Scientist: The target is the archaeal large ribosomal subunit protein uL29, or possibly one domain of it: MVLLRNSEIMEMSEKVMQEKLIEMRKELLTEYTKLSAGGVAENAGKLSEMKKTIARIKTIGGIKGYKING

The starting binder is an antibody Fv, numbered sequentially along each chain: VH: EVQLQQSGAELVRAGSSVKMSCKASGYTFTKHDMNWVKQRPGQGLEWIGYINPKDGKTKYNEKFKGKTTLTVDKSSSTAYMQLRSLTSEDSAVYFCARENIHGPSPYLDYWGQGTTLTVSS VL: DISMTQGTSSLSARLGDRVTISCRASQDILKNVNWYQQKPDGTVSLLIYYASRLQSGVPSRFSGSGSGTDYSLTISTLEQEDIATYFCQQTVRSADTFGGGTKLEIK

Structure prediction before any mutation:
């Protein structure tokens, strides 16, 4: 399951992309906290897709010359 | 209805500081970043920066970083802009404007009436 | 940095005319452009966001269009209350975001 398509990320302004990156990182931290409490296989695909989405945001932000910090 | 009520005109001496206000009403203050815009007489609009009223985080136009401090008071739904080390170049009308985002980029959907600052030598 | 150029600083037209105000970006801004109106009393209001979306309460005679680097604001039938200065704003990045403005006068 793709959380955000490359085309959606490409349309984003710097501010919207920054806010989305922060949101995705908070969500990722929440999922790691659940894993620490004993959740495992049912979250593996979601974690992988969240990490890929963060990587896509950073890659496209770099291509567009944005200064995105998260 | 959304309203941004700015403080009254200021006449101040060069070298001093001034703090102007923008009181928001008609919406949830913490859900929208507050932007500030400068307009010198007979000139265009120049973006100064914004503040996130939820956590107080700011972003400034580089031209204004040593000049400007943006703050908020959540309890009164009021945004503030302080300008320091005033010179005649700071004489302008200053607007606050509420930011909205629906889709890939922001826009300024409601503006205050402006505060006129005159800096005397 | 992205510069925004409004090639005409002043424009005169007659009541009832169709008026087009242009804005050009130094690079593709992917429709990330807004249009603002400043009335003679200094009041600023949003007209158009994201190139073509009409803000609530704005008369339908206003429209926005464009793509890539070239964008326009159109007033289909000019009215007396449309005397104002019009600014475009790029929203791809925060700094240095506004065009220089186009002052519209009725002759």
């Amino acid at each position: 399951m793709v959380l955000l398509r490359n085309s959606e990320i490409m349309e984003m302004s710097e501010k919207v992309m920054q806010e989305k990156l922060i949101e995705m990182r908070k969500e990722l931290l929440t999922e790691y906290t659940k894993l620490s409490a004993g959740g495992v296989a049912e979250n593996a695909g979601k974690l992988s897709e969240m990490k890929k989405t963060i990587a896509r945001i950073k890659t496209i932000g770099g291509i567009k010359g944005y200064k995105i910090n998260g | 209805e959304v309203q941004l009520q700015q403080s009254g005109a200021e006449l101040v001496r060069a070298g001093s500081s001034v703090k102007m206000s923008c009181k928001a009403s008609g919406y949830t203050f913490t859900k929208h970043d507050m932007n500030w815009v400068k307009q010198r007489p007979g000139q265009g609009l120049e973006w100064i920066g914004y503040i996130n009223p939820k956590d107080g985080k700011t972003k400034y136009n580089e031209k204004f970083k040593g000049k400007t401090t943006l703050t908020v008071d959540k309890s009164s739904s009021t945004a503030y802009m302080q300008l320091r080390s005033l010179t005649s170049e700071d004489s302008a009308v200053y607007f606050c404007a509420r930011e909205n985002i629906h889709g890939p980029s922001p826009y300024l959907d409601y503006w205050g009436q402006g505060t006129t600052l005159t800096v005397s030598s | 940095d992205i510069s925004m150029t409004q090639g005409t600083s002043s424009l005169s037209a007659r009541l009832g005319d169709r008026v087009t105000i242009s804005c050009r970006a130094s690079q593709d801004i992917l429709k990330n452009v807004n249009w603002y109106q400043q009335k003679p009393d200094g009041t600023v209001s949003l007209l158009i966001y994201y190139a073509s979306r009409l803000q609530s309460g704005v008369p339908s005679r206003f429209s926005g269009s464009g793509s890539g680097t070239d964008y326009s604001l159109t007033i289909s039938t000019l009215e007396q209350e449309d005397i104002a200065t019009y600014f475009c704003q790029q929203t791809v990045r925060s700094a240095d975001t506004f065009g220089g403005g186009t002052k519209l006068e009725i002759k």

How does it sit?

Colleague: All structures and changes in binding here are computed, not measured. Heavy-chain Asp33 and Glu99 form salt bridges with target Lys15, though both also lie near the like-charged Glu19. Heavy-chain Tyr50 rests against Lys15, Ile101 against Val16, and Pro104 against Glu11, with backbone hydrogen bonding to Ser13. Light-chain Val92 and Arg93 flank target Tyr66 and hydrogen-bond to the backbones of Glu14 and Lys64, respectively. Each variant is compared with the parent, the best design so far.

Scientist: What happens with heavy-chain E99K and G103T, both in CDR-H3?

Colleague: Glu99 pairs with target Lys15, while Gly103 only grazes Val16. Predicted affinity falls sharply, and the variant cannot be placed reliably. A lysine facing Lys15 probably turns attraction into repulsion, although the threonine may contribute.

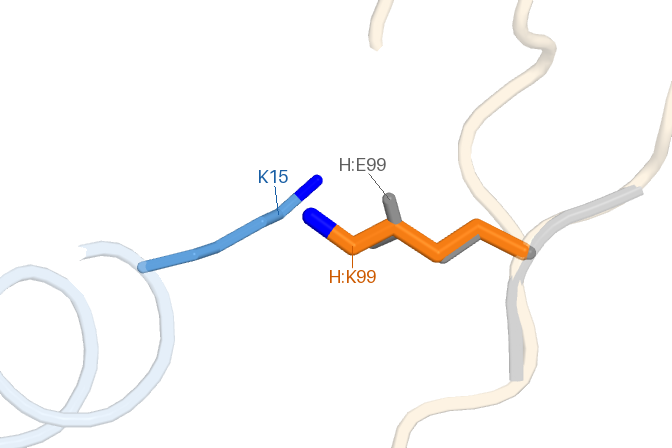
Heavy-chain E99K laid onto the parent's pose by target Lys15, with the old side chain gray, the new one orange and the target blue. Only one of the repeated predictions is pictured each time, with dashes for its possible hydrogen bonds; the text counts only contacts that most of the models share.

Scientist: And phenylalanines, with heavy-chain E99F and I101F and light-chain L30F?

Colleague: Besides Glu99's salt bridge, these affect Ile101's packing on target Val16 and the faint contact of Leu30, in CDR-L1, with Met10 and Lys64. The predicted effect is strongly negative. No dependable pose emerges, so lost charge pairing and crowding by the rings both remain possible causes.

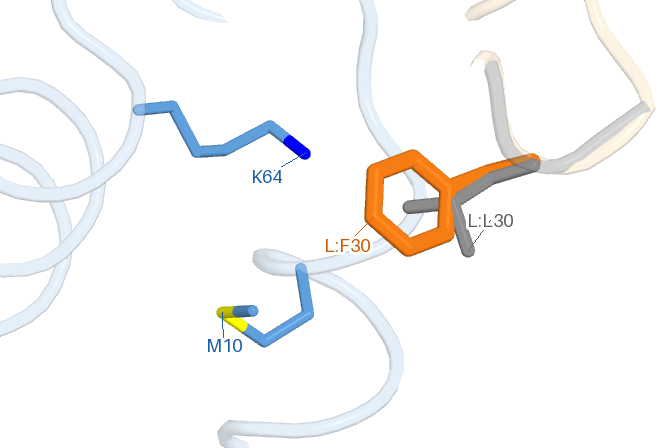
Light-chain L30F laid onto the parent's pose near target Met10 and Lys64.

Scientist: What about heavy-chain P104S, S105K and P106T?

Colleague: In this stretch of CDR-H3, Pro104 meets target Glu11 and Ser13, Ser105 brushes Ser13 and Val16, and Pro106 brushes Ser13. The set is predicted to be highly deleterious, with no settled binding mode. Removing both prolines might loosen the loop, or the lysine might fit poorly.

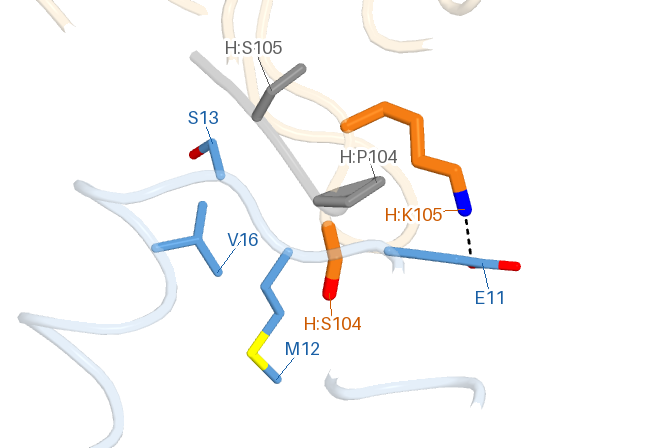
Heavy-chain P104S and S105K with target Glu11, Met12, Ser13 and Val16.

Scientist: Suppose heavy-chain E99R comes with light-chain V92T and R93K.

Colleague: Glu99 faces target Lys15, and the two CDR-L3 residues lie against Tyr66 while bonding to Glu14 and Lys64. Predicted affinity drops steeply, and the pose is uncertain. Another positive charge beside Lys15 is a plausible cause, but the light-chain replacements cannot be judged separately here.

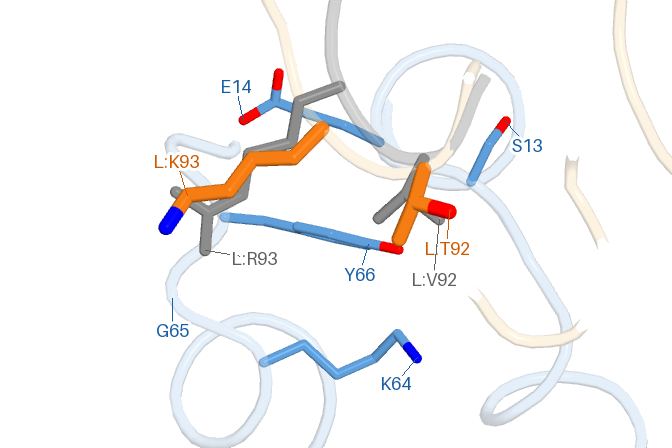
Light-chain R93K and V92T laid onto the parent's pose near target Glu14, Lys64 and Tyr66.

Scientist: How do heavy-chain Y50K and light-chain N32L and V92T fare?

Colleague: Tyr50, in CDR-H2, lies against target Lys15. Asn32 skims Glu11 and Ser13, and Val92 meets Glu14 and Tyr66. The predicted effect is large and negative, leaving no trustworthy pose. An aromatic ring can cradle a lysine, whereas another lysine would be expected to repel it. Threonine may also suit Tyr66 less than valine does.

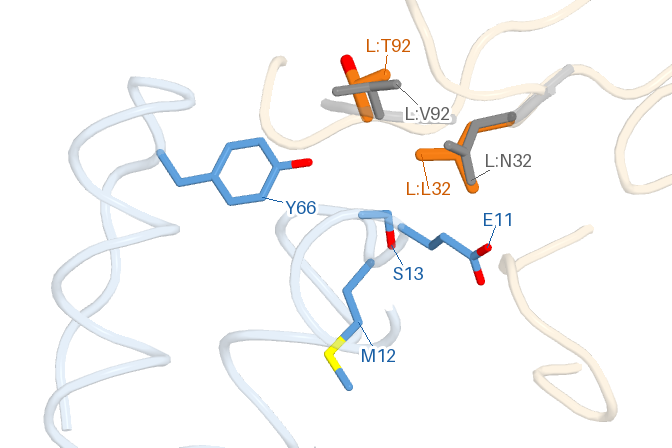
Light-chain V92T and N32L laid onto the parent's pose near target Glu11, Ser13 and Tyr66.

Scientist: What of heavy-chain P104H with light-chain Y50W and T91S?

Colleague: Pro104 sits against target Glu11 and bonds to Ser13. Light-chain Tyr50, in CDR-L2, just reaches Glu11, and Thr91 just reaches Ser13. This variant is predicted to be deleterious. Its placement is unresolved, so the idea that larger rings crowd Glu11 is only a guess.

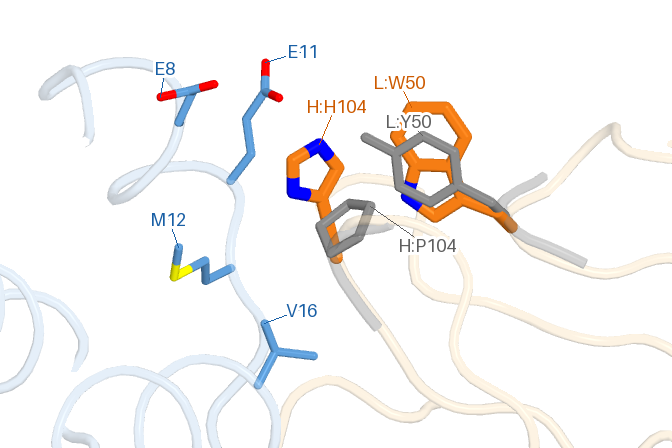
Heavy-chain P104H and light-chain Y50W with target Glu8, Glu11, Met12 and Val16.

Scientist: Take heavy-chain D33N with light-chain L30N and Y50L.

Colleague: Asp33, in CDR-H1, forms a salt bridge with target Lys15 near Glu19. Leu30 is marginally in touch with Met10 and Lys64, and Tyr50 with Glu11. Predicted affinity falls a long way, with no convincing pose. Asparagine keeps aspartate's shape without its charge, so losing the salt bridge may outweigh any relief from Glu19.

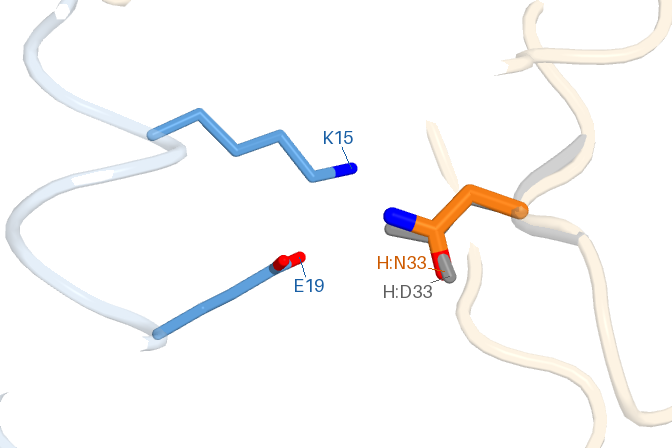
Heavy-chain D33N laid onto the parent's pose by target Lys15 and Glu19.

Scientist: And light-chain T91S with R93T?

Colleague: Thr91 grazes target Ser13, while Arg93 lies on Tyr66 and hydrogen-bonds to the Lys64 backbone. The predicted effect is negative. Ser91 still grazes Ser13 and Thr93 still meets Tyr66, but the bond to Lys64 is gone. Position 93 may prefer a long, positive side chain, though Thr91's missing methyl could also matter.

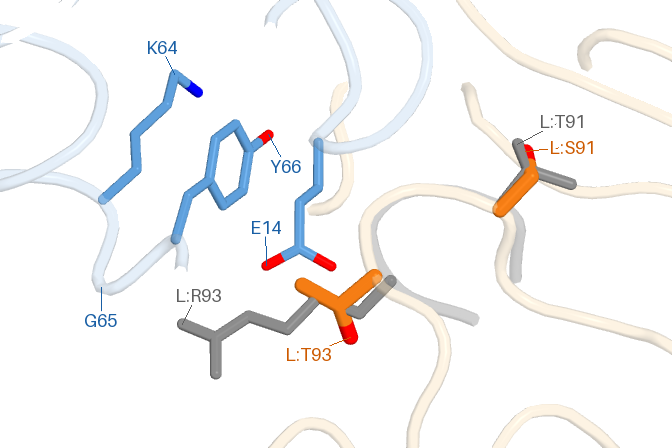
Light-chain R93T and T91S with target Glu14, Lys64, Gly65 and Tyr66.

Scientist: What do heavy-chain K59N and S105Y do?

Colleague: Both sit at the margin, Lys59 of CDR-H2 near target Glu14 and Ser105 near Ser13 and Val16. The pair is predicted to be strongly deleterious, and no reliable complex results. Such light contacts do not explain this, although a bulky residue at 105 may lack room.

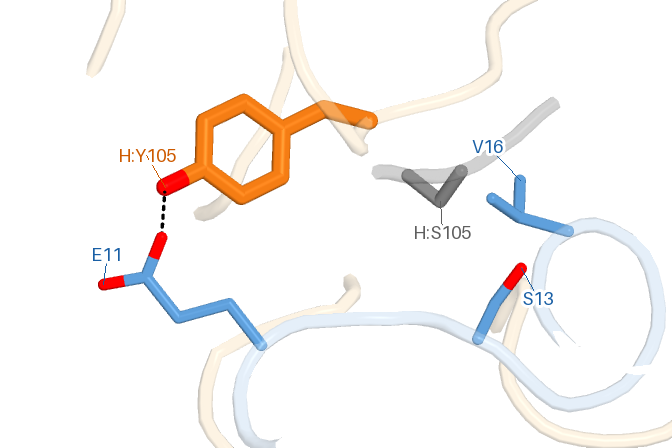
Heavy-chain S105Y with target Glu11, Ser13 and Val16.

Scientist: What if heavy-chain D33N is paired with light-chain R93Y?

Colleague: Asp33 engages target Lys15, and Arg93 engages Lys64 and Tyr66. Predicted affinity is much lower, with the pose in doubt. Both variants carrying D33N do badly, which suggests that its charge matters, but neither isolates it.

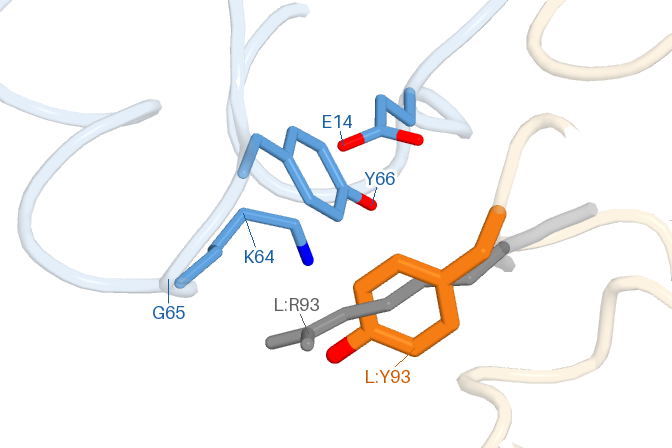
Light-chain R93Y with target Glu14, Lys64, Gly65 and Tyr66.

Scientist: How about light-chain V92F and R93K?

Colleague: Both original residues touch target Tyr66, with Val92 bonded to the Glu14 backbone and Arg93 to that of Lys64. Predicted affinity rises, and this variant becomes the parent. Phe92 keeps the backbone bond and spans Lys64 and Tyr66. Lys93 gives up the hydrogen bond but lies against Glu14 and Tyr66. The ring probably buries more surface, while lysine suits an acidic neighbor. R93K also appears in the poor E99R variant, so its own contribution is unclear.

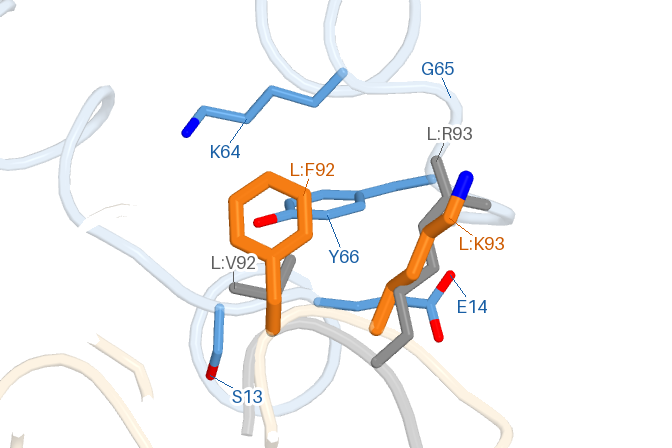
Light-chain V92F and R93K with target Glu14, Lys64 and Tyr66.

Scientist: On that parent, what about heavy-chain P106N and light-chain N32S?

Colleague: Pro106 only skims target Ser13, and Asn32 skims Glu11 and Ser13. The pair is predicted to be beneficial and is carried forward. Asn106 hydrogen-bonds to Ser13 and rests against Lys15, while Ser32 just reaches Ser13. Heavy-chain Pro104 loses a hydrogen bond to Ser13, though their backbones stay paired, and heavy-chain Lys54 comes near the like-charged target Lys26. The amide's new contacts may outweigh those costs, but the two replacements share the credit.

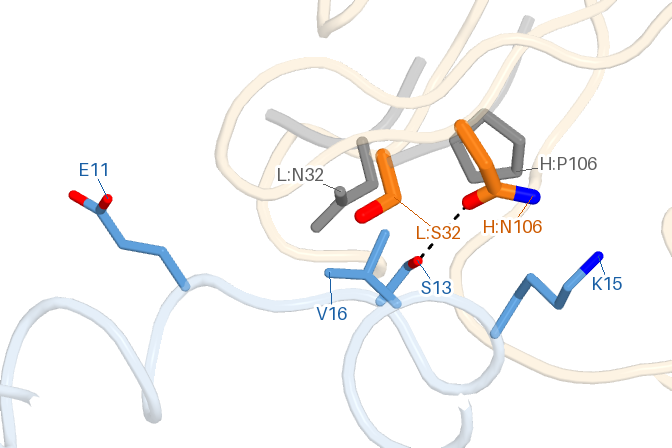
Heavy-chain P106N and light-chain N32S with target Glu11, Ser13, Lys15 and Val16.

Scientist: And heavy-chain N100K and P104T with light-chain L30G?

Colleague: Asn100 has no lasting target contact, Pro104 meets Glu11 and the Ser13 backbone, and Leu30 brushes Met10 and Lys64. The predicted effect is positive, making this the parent. Thr104 keeps the backbone bond and packs against Glu8, Glu11 and Met12. Neither Lys100 nor Gly30 holds a steady contact. Heavy-chain Asn106 now reaches Val16, while light-chain Phe92 leaves Lys64. Threonine's compact, branched shape may fit this patch well. Serine and histidine here belong to poorer variants, though always alongside other replacements.

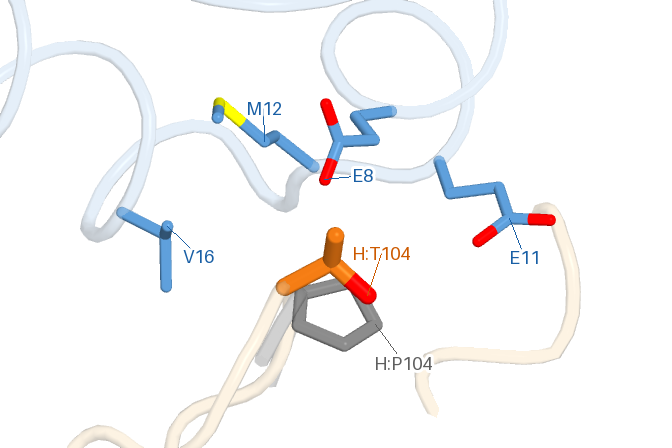
Heavy-chain P104T with target Glu8, Glu11, Met12 and Val16.

Scientist: What comes of heavy-chain I101T and light-chain T91S?

Colleague: In this parent, Ile101 covers target Val16 and Glu19, and Thr91 lightly touches Ser13 and Glu14. Predicted affinity falls. Thr101 reaches only Val16 and Ser91 only Ser13. Heavy-chain Asn106 loses Val16, although Thr104 gains a hydrogen bond to the Glu11 backbone. The smaller side chains probably leave the interface less well filled.

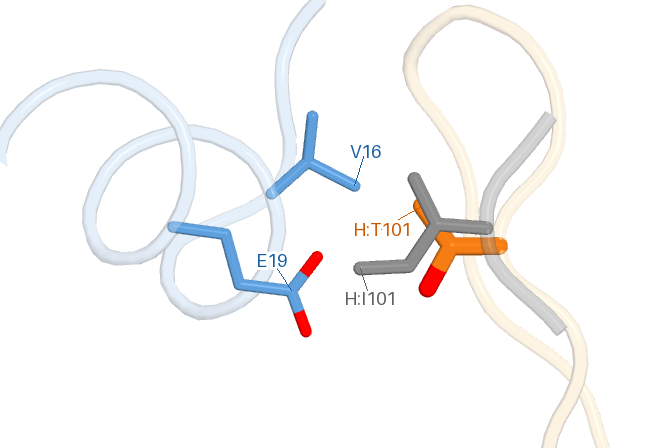
Heavy-chain I101T with target Val16 and Glu19.

Scientist: And heavy-chain Y50N with E99I?

Colleague: Tyr50 packs against target Lys15, and Glu99 forms a salt bridge to it. This is predicted to be severely deleterious, and no credible pose is found. The likely reason is that Lys15 loses its aromatic cover and an acidic partner together.

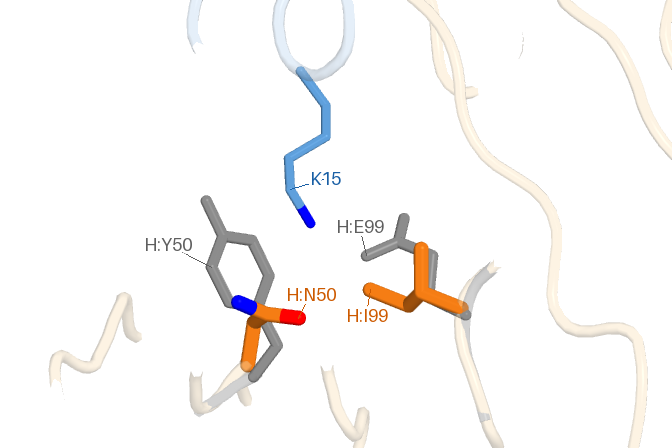
Heavy-chain E99I and Y50N laid onto the parent's pose by target Lys15.

Scientist: Which design is best overall?

Colleague: The one carrying heavy-chain N100K, P104T and P106N with light-chain L30G, N32S, V92F and R93K. Its predicted binding is far better than the start's, and its modelled interface is moderately confident.

Its sequence is: VH: EVQLQQSGAELVRAGSSVKMSCKASGYTFTKHDMNWVKQRPGQGLEWIGYINPKDGKTKYNEKFKGKTTLTVDKSSSTAYMQLRSLTSEDSAVYFCAREKIHGTSNYLDYWGQGTTLTVSS VL: DISMTQGTSSLSARLGDRVTISCRASQDIGKSVNWYQQKPDGTVSLLIYYASRLQSGVPSRFSGSGSGTDYSLTISTLEQEDIATYFCQQTFKSADTFGGGTKLEIK

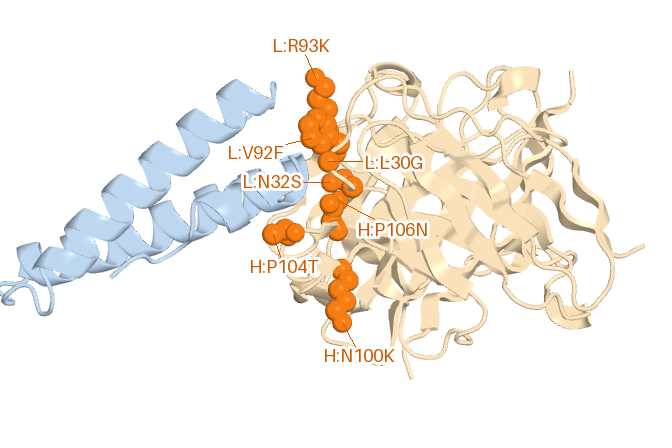
The final complex, with the target pale blue, the binder pale orange and side chains that differ from the start as orange spheres.

Scientist: So what does this target want from a binder?

Colleague: The predictions favor surrounding target Lys15 with acids at heavy-chain 33 and 99 and an aromatic ring at heavy-chain 50. They also favor isoleucine at heavy-chain 101 over Val16 and Glu19, a compact threonine at 104 against Glu8, Glu11 and Met12, and an amide at 106 bonding to Ser13. On the light chain, they favor an aromatic residue at 92 and a long, positive one at 93 around target Tyr66 and Glu14. Backbone hydrogen bonds to Ser13 and Glu14 hold this arrangement in the model, with light-chain Ser94 also bonding to Glu14.

Above all, they argue against removing the acids or placing positive charge beside Lys15. Large residues at heavy-chain 105 and trimming light-chain Thr91 to serine also appear only in poorer variants. Every variant combines replacements, so these preferences at single positions remain inferences.